Side-chain changes in a nanobody designed against YjcQ

The target was YjcQ, a protein from Bacillota. The site addressed by the nanobody combined a group of strands, their adjoining loops and a helical surface.

Target sequence: MKLISLSEKLLKYMVTEYKKTGKEVFTFEKIQNELPEIEEHFLNKSLFKLKSDGLIKIFEADNIAYTSTLLPQAIIHVEENTLLKKGYTAIKEIKSLLV

Starting nanobody sequence: QVQLVETGGGLVQPGGSLRLSCTASGFTFSFYRMRWVRQAPGKGLEWLSGITSSGRLFTYADSVKGRFTISRDNAKNTLYLQMNSLQPDDTAVYFCAAYEFFYDDDDYPTGLIQYWGQGTQVTVSS

This is the structural model for those sequences.
């Protein structure tokens, strides 16, 4: 699985859980327990990629992501990808409305 | 009584290897993340490597990546650091540490518990 695809799967999981529970913070162990198919090094790398993309904050020690906190732009990112999958092509127009 | 004891330090020639051990007692070793740090003469602490409680995720500082290998054996309550291709600037006191965070009901970190060893001297010299 490519890092980009894993990062998108991870972000979708986190946004979905946020919508169910209202909790924006995810411990590394909670994510591992819910997505046990993701090898731990790839999970850590994908979380740092999401931080690099401006979609989460990370509380870290020893370059290990202890907790990840969803940022508001992560919800928008997931919703825009859903609109793309439904065949919408007006991405620029949607982004301007969500500012 | 919580205790972390480092062993395996000593004098080694440039290019040589050492294996450090850190043996834990007085706490449940398998619940804690572990790290290695070192302190060279007249310098501050330098983080080298960390490893999760399971041992499955491990990280390194750029200065030691490719030369040092962290591992742990939870059945023996022991953390290891295999050090290869040692150079004079690796001369330092090497410490192990165990740590973990406490979380509130919303999973925000609210506290830290950390234990330190006394250190073991590594000297790389001709």
């Amino acid at each position: 699985m490519k890092l980009i695809s894993l990062s998108e799967k991870l972000l979708k999981y986190m946004v979905t859980e946020y919508k169910k529970t209202g909790k924006e913070v995810f411990t590394f162990e909670k994510i591992q327990n819910e997505l046990p198919e993701i090898e731990e090094h790839f999970l850590n790398k994908s979380l740092f990629k999401l931080k690099s993309d401006g979609l989460i904050k990370i509380f870290e020690a020893d370059n290990i992501a202890y907790t990840s906190t969803l940022l508001p732009q992560a919800i928008i990112h997931v919703e825009e990808n859903t609109l793309l999958k439904k065949g919408y092509t007006a991405i620029k127009e949607i982004k301007s409305l969500l500012v | 009584q919580v205790q972390l004891v480092e062993t395996g330090g000593g004098l080694v020639q440039p290019g040589g290897s050492l294996r450090l051990s850190c043996t834990a007692s007085g706490f449940t070793f398998s619940f804690y993340r572990m790290r290695w740090v070192r302190q060279a003469p007249g310098k501050g602490l330098e983080w080298l490597s960390g490893i999760t409680s399971s041992g499955r995720l491990f990280t390194y500082a750029d200065s030691v990546k490719g030369r040092f290998t962290i591992s742990r054996d939870n059945a023996k309550n022991t953390l290891y650091l295999q050090m290869n291709s040692l150079q004079p600037d690796d001369t330092a006191v090497y410490f192990c540490a165990a740590y973990e965070f406490f979380y509130d009901d919303d999973d925000y970190p609210t506290g830290l518990i950390q234990y330190w060893g006394q250190g073991t001297q590594v000297t790389v010299s001709s």

Residues are numbered sequentially along each chain, without an antibody numbering scheme. All structures and effects described here were computed, and none was checked by experiment.

In the starting model, the nanobody's second binding loop, CDR2, lay against the target's helical Glu40, His41 and Asn44. CDR3 covered strand residues including Val25, Phe59 and Tyr66, while CDR1 reached toward the target's Glu29 and Asp62. Each round altered the best variant so far, called the working design, and was judged against it.

1. With F58A in CDR2 and D106Y in CDR3, the nanobody was predicted to bind better, and both changes were kept. Phe58 had rested on the target's His41 and hydrogen-bonded to it through the backbone, whereas Ala58 made no lasting contact. Residue 106 only grazed the target's Lys23 and Val25 in either form. Elsewhere, binder Arg33 gained hydrogen bonds to the target backbone and CDR2 lost some packing. Neither change could be credited separately.

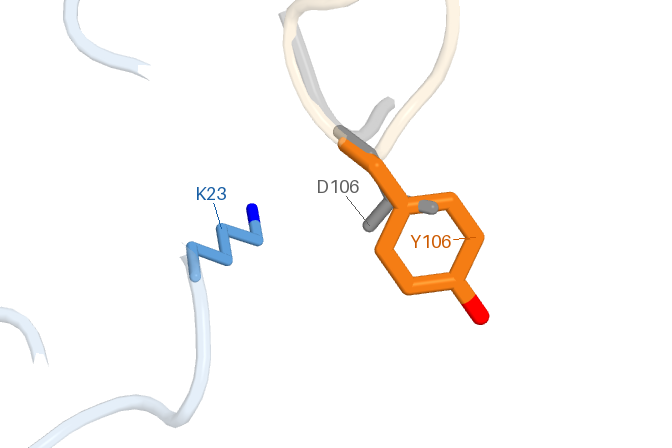
D106Y is shown near target Lys23, with the old side chain in gray, the new one in orange and the target in blue. Here and below, any dashes link polar atoms that lie close in one sampled model; a bond that most other predictions lack is treated as absent in the text.

2. L57V in CDR2 lowered computed binding and was set aside. Leucine had touched the target's Glu40, His41, Asn44 and Ile64, but valine reached only Glu40 and Asn44. Being a carbon shorter, it probably could not span the gap between helix and strand.

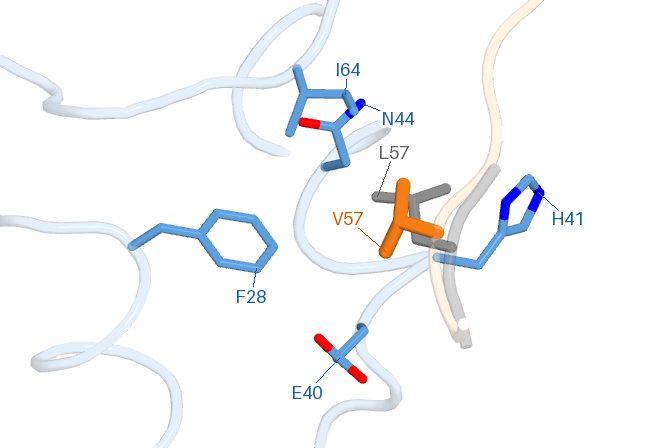
L57V is shown with target Phe28, Glu40, His41, Asn44 and Ile64.

3. R33S in CDR1 was strongly favored by the calculation and entered the working design. Arginine had formed a salt bridge with the target's Glu29, bonded to the backbone of Ile64 and Ala65, and leaned on Ile64 and Tyr66. Serine simply hydrogen-bonded to Tyr66. Around it, some contacts lapsed, but binder Trp47, Arg56 and Leu57 gained packing against the target's Asn63, Glu40 and Phe28, respectively. Despite its own contacts, the long arginine may have kept its neighbors from settling.

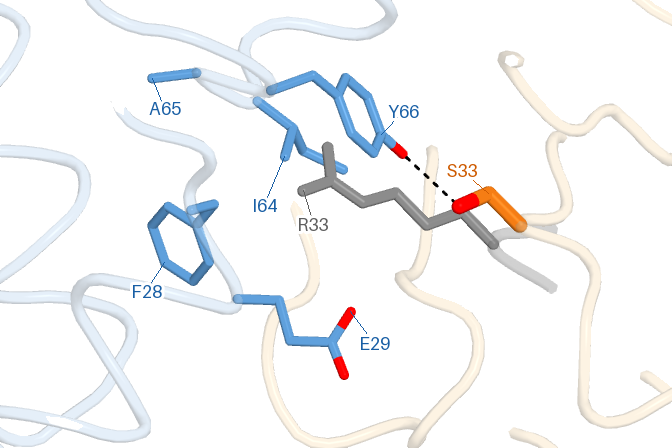
R33S is shown with target Phe28, Glu29, Ile64, Ala65 and Tyr66.

4. Q114E in CDR3 left computed binding essentially unchanged and was not adopted. Neither glutamine nor glutamate made steady contact with the target, so the added charge presumably had little to act on.

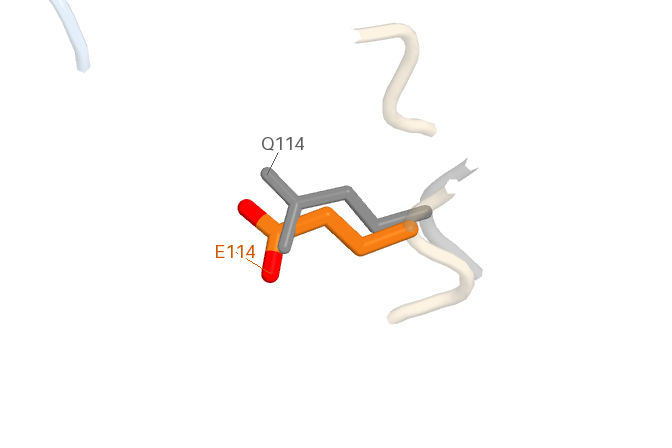
Q114E is shown with no target residue near enough to draw.

5. F31D in CDR1 was expected to hurt, so phenylalanine stayed. Neither residue engaged the target consistently. Contacts shifted elsewhere, with binder Asp105 losing its backbone hydrogen bond to target Lys23 and binder Tyr103 gaining a bond to target Thr67, but these mixed shifts offered no clear explanation.

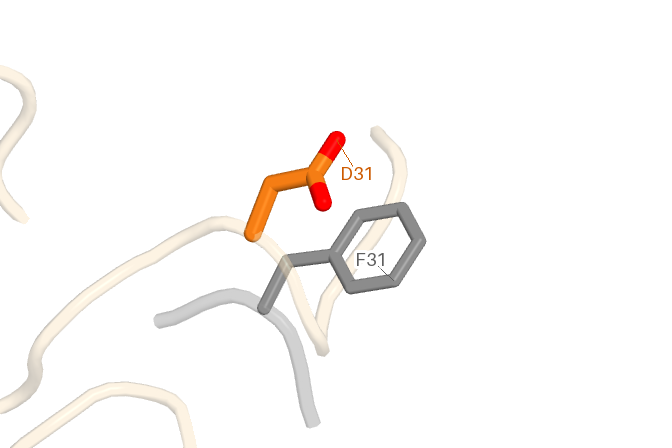
F31D is shown without target residues, none being close enough.

6. The pair I51F in CDR2 and F101E in CDR3 was predicted to bind far worse and was dropped. Ile51 had only brushed the target's Ile64, while Phe101 had lain on Phe59, Ala61 and Tyr66. The variant could not be placed reliably on the target. A carboxylate would be costly to bury on that nonpolar patch, although extra bulk at position 51 could also have contributed.

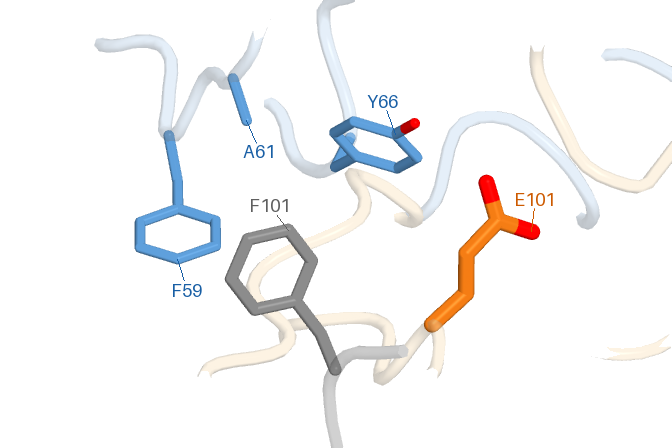
F101E is overlaid on the earlier design's pose beside target Phe59, Ala61 and Tyr66.

7. When F101P and P109V were combined in CDR3, computed binding fell steeply, and neither was retained. Both original residues had pressed against the target's Phe59, and no dependable binding arrangement emerged without them. Losing an aromatic ring while adding one proline and removing another may have altered both the packing and the loop's shape.

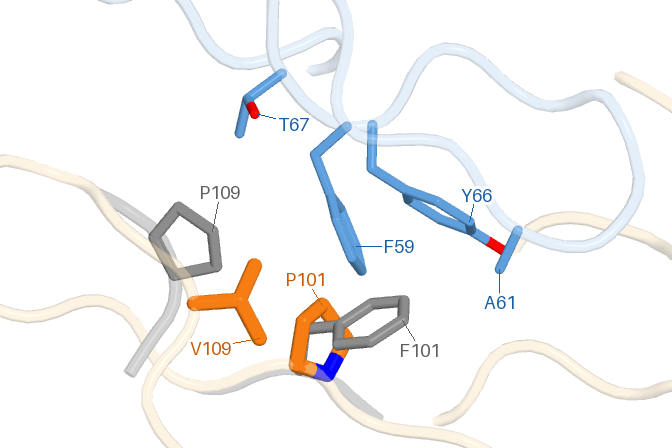
F101P and P109V are shown with target Phe59, Ala61, Tyr66 and Thr67.

8. Another CDR3 pair, F101W and D107L, was disfavored by the calculation and discarded. Tryptophan covered the same target residues as phenylalanine. Leucine preserved the packing of Asp107 against the target's Val25 and Thr27 but could not replace its salt bridge to Lys30. The missing charge, the larger ring or both might have been responsible.

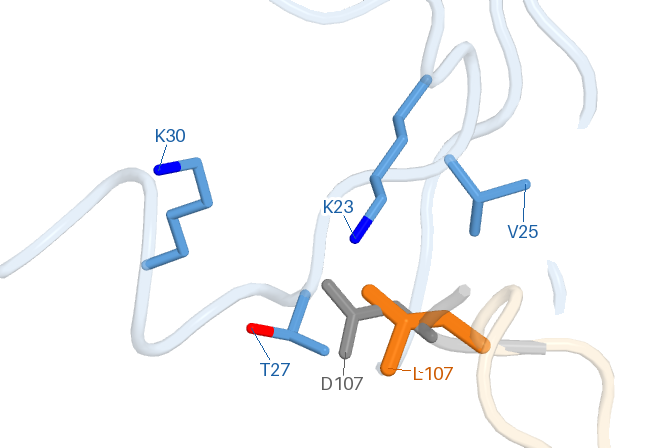
D107L is shown with target Lys23, Val25, Thr27 and Lys30.

9. F101L alone was predicted to bind worse, leaving the working design as it was. Leucine still met the target's Phe59 and Tyr66 but lost Ala61, and the backbone of binder Asp105 let go of target Lys23. A flat ring apparently fitted this aromatic patch better than a branched aliphatic chain.

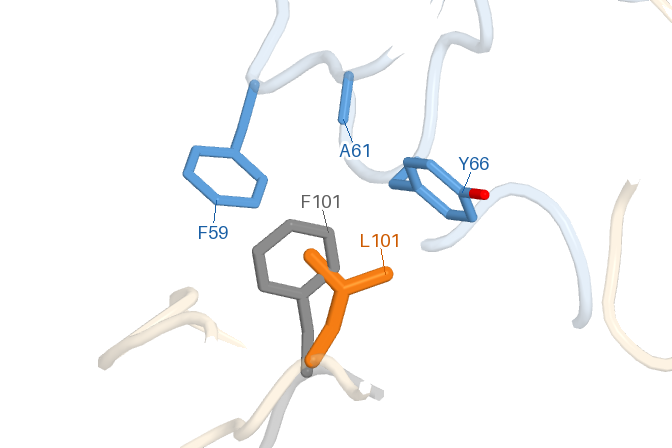
F101L is shown with target Phe59, Ala61 and Tyr66.

10. Together, S33V in CDR1 and P109W in CDR3 were expected to hurt greatly and were rejected. Ser33 had hydrogen-bonded to target Tyr66 and Pro109 had sat against target Phe59, but the variant had no trustworthy placement. Valine lacks serine's hydroxyl, and tryptophan is much bulkier than proline, so either could have spoiled the fit.

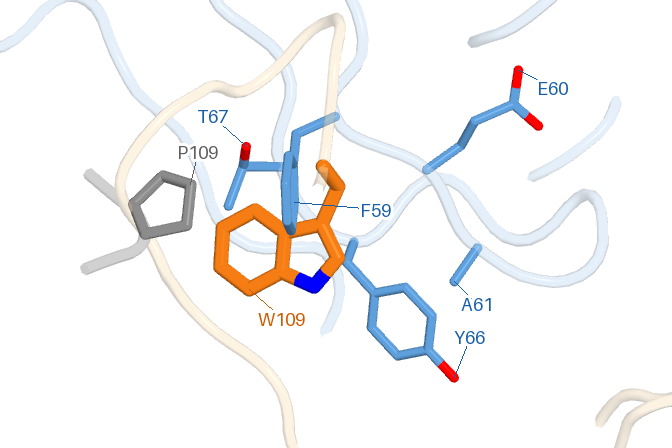
P109W is overlaid on the earlier design's pose near target Phe59, Glu60, Ala61, Tyr66 and Thr67.

11. F101V sent computed binding sharply down and was not kept. Valine lost the ring's contacts with the target's Phe59, Ala61 and Tyr66, found no stable replacements, and the nanobody shifted position. Alongside round 9, this ranked phenylalanine above leucine and leucine above valine, suggesting that the position needed reach as well as nonpolar character.

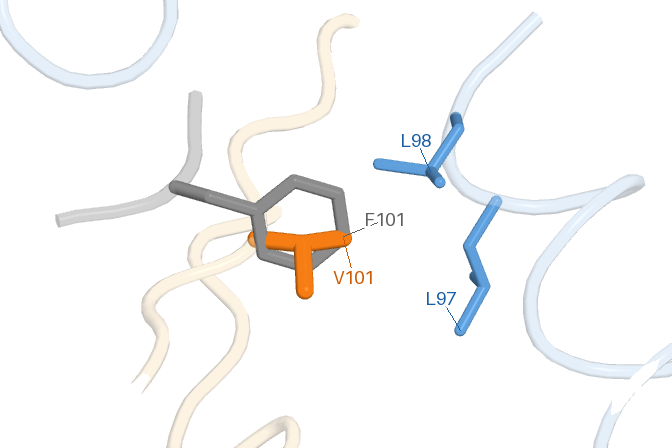
F101V is shown near target Leu97 and Leu98, with the old binder laid onto the new pose.

12. The CDR2 changes G50K and R56D were heavily disfavored by the calculation and abandoned. Gly50 had lain just within reach of target Asp62, and Arg56 had formed a salt bridge with target Glu40. No convincing complex was obtained. Lysine may have lacked room where glycine had been, and aspartate may have repelled Glu40, but the round did not separate these possibilities.

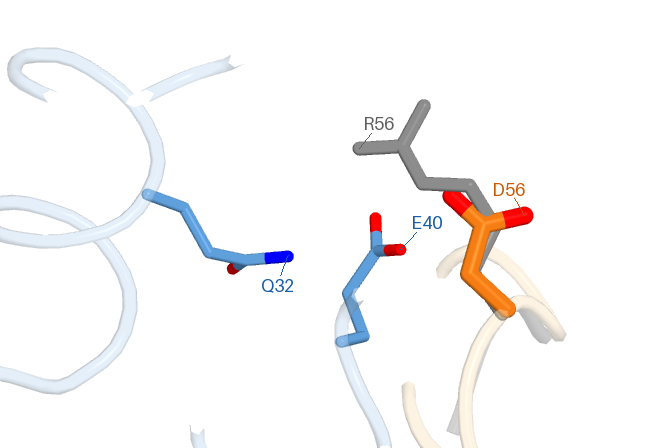
R56D is overlaid on the earlier design's pose beside target Gln32 and Glu40.

13. E100K in CDR3 raised computed binding and was carried forward. Neither residue held a steady contact with the target, although binder Tyr106 now packed against target Lys23. Glu100 had been close to the target's Glu29 in an earlier model, so reversing its charge may have relieved repulsion without any direct contact.

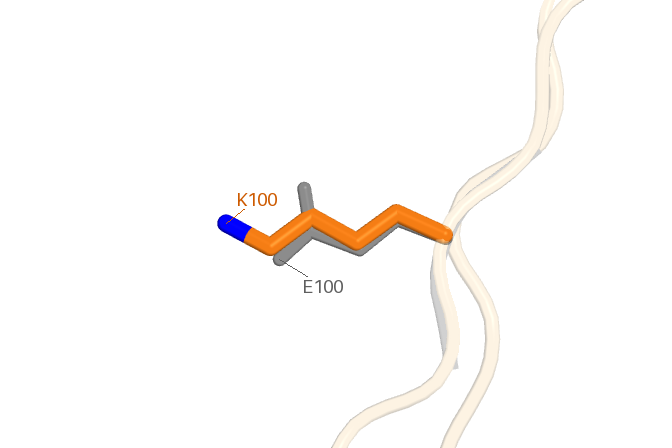
E100K is shown with no target residue within drawing range.

14. With A58T in CDR2, the nanobody was predicted to bind about equally well, and alanine remained. Alanine had scarcely reached the target's His41, whereas threonine hydrogen-bonded to it through both backbone and side chain. Such bonds may do little more than replace those made with water.

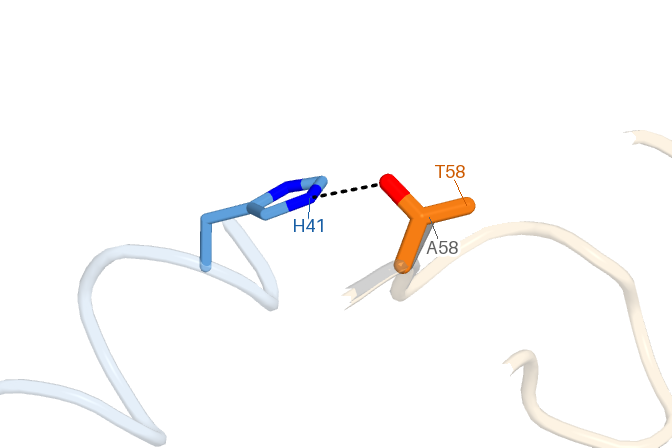
A58T is shown beside target His41.

15. R35H in CDR1 brought a large drop in computed binding, so arginine stayed. Arg35 had lain against the target's loop residue Asp62 and formed a salt bridge with it, while the histidine variant could not be positioned with confidence. Shorter and mostly uncharged at neutral pH, histidine was probably unable to sustain that pairing.

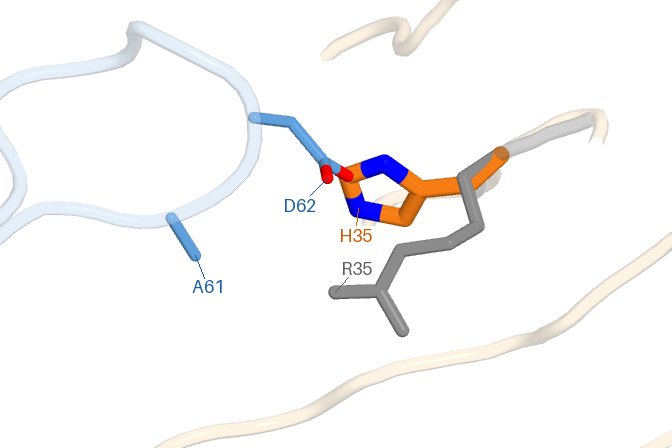
R35H is overlaid on the earlier design's pose beside target Ala61 and Asp62.

16. Y106M in CDR3 was neither favored nor disfavored by the calculation, and tyrosine was retained. Both side chains rested against the target's Lys23. This contact seemed not to require a ring or a hydroxyl, since a flexible nonpolar chain served as well.

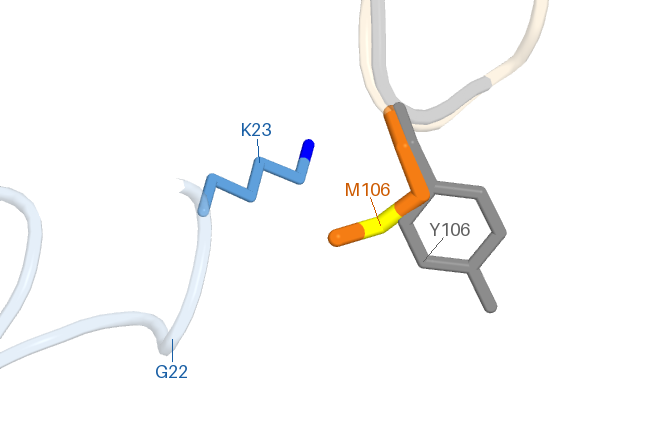
Y106M is shown with target Gly22 and Lys23.

17. The CDR2 variant T59Y was predicted to bind much worse and went no further. Threonine had hydrogen-bonded to the backbone of target Asp62 and nestled against Asn63. With tyrosine the binding arrangement became uncertain, plausibly because the large ring could not fit so close to the target loop.

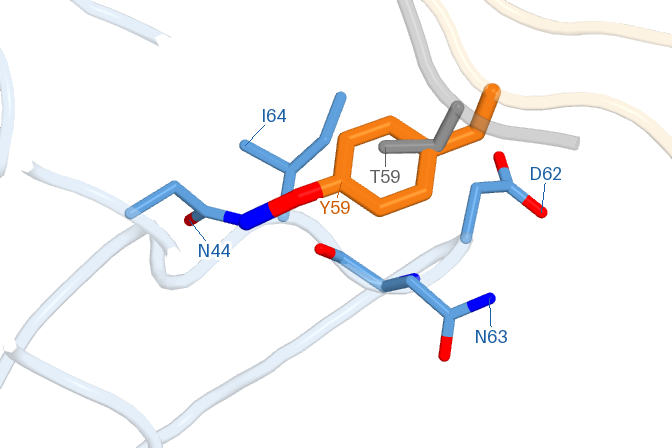
T59Y is shown with target Asn44, Asp62, Asn63 and Ile64.

18. Y106E with P109F, both in CDR3, was expected to hurt severely, and the working design stood. Glutamate only skimmed the target's Lys23 and Val25, where tyrosine had packed against Lys23. Phenylalanine kept proline's contact with target Phe59. These modest differences did not explain so large a loss, though removing proline's backbone constraint was one possible contributor.

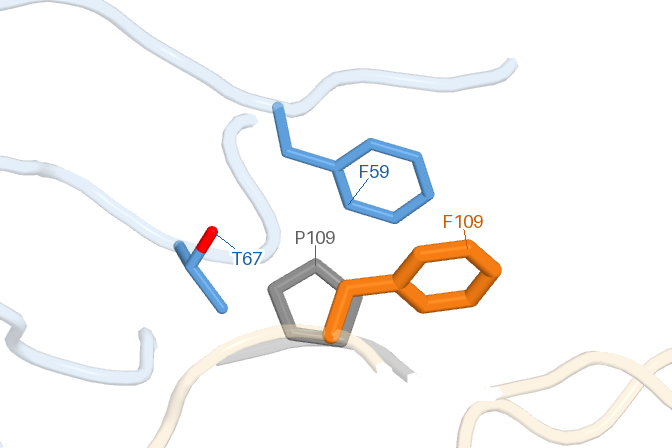
P109F is shown with target Phe59 and Thr67.

19. After L57V in CDR2 and D107G in CDR3, computed binding went down, and neither change was kept. Valine lost leucine's contacts with the target's Phe28, His41 and Ile64. Glycine gave up the salt bridge to target Lys30 and most of the packing on Val25 and Thr27. Because L57V alone had been unfavorable in round 2, the separate cost of D107G remained unknown.

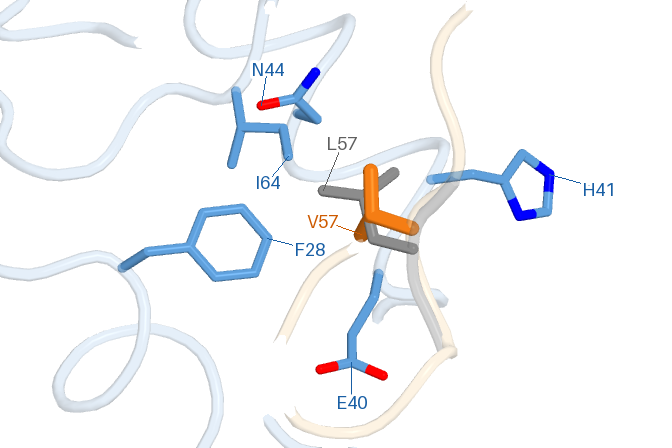
L57V is shown among target Phe28, Glu40, His41, Asn44 and Ile64.

The best design overall was the working design from round 13, carrying R33S, F58A, E100K and D106Y. It was predicted to bind far better than the starting nanobody, and its interface was modelled with confidence.

Final sequence: QVQLVETGGGLVQPGGSLRLSCTASGFTFSFYSMRWVRQAPGKGLEWLSGITSSGRLATYADSVKGRFTISRDNAKNTLYLQMNSLQPDDTAVYFCAAYKFFYDDYDYPTGLIQYWGQGTQVTVSS

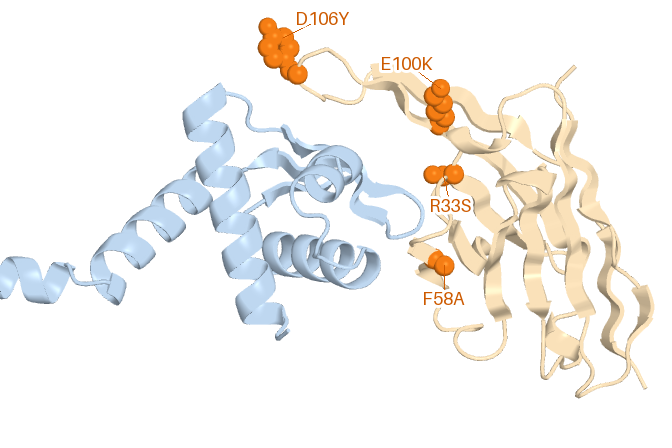
The whole final complex is shown with the target in pale blue, the binder in pale orange and the side chains that differ from the start as orange spheres.

Against this target, the predictions favored a close fit around the Asp62 loop. Binder Arg35 supplied the countercharge, with Trp47, Tyr99 and a compact Thr59 adding hydrogen bonds. They also favored phenylalanine at binder position 101 over the target's Phe59, Ala61 and Tyr66, leucine at 57 between helix and strand, and a small serine in place of arginine at 33. Binder Arg56 and Asp107 paired with target Glu40 and Lys30, and binder Pro109 met target Phe59, although these positions were altered only alongside others.

At the binder's margins, the calculation preferred lysine to glutamate at 100 and phenylalanine to aspartate at 31, while tolerating threonine at 58, methionine at 106 and glutamate at 114. The changes it most clearly argued against were shortening the nonpolar side chains at 57 and 101, placing a bulky residue at 33 or 59, and giving up the long, positively charged side chain at 35.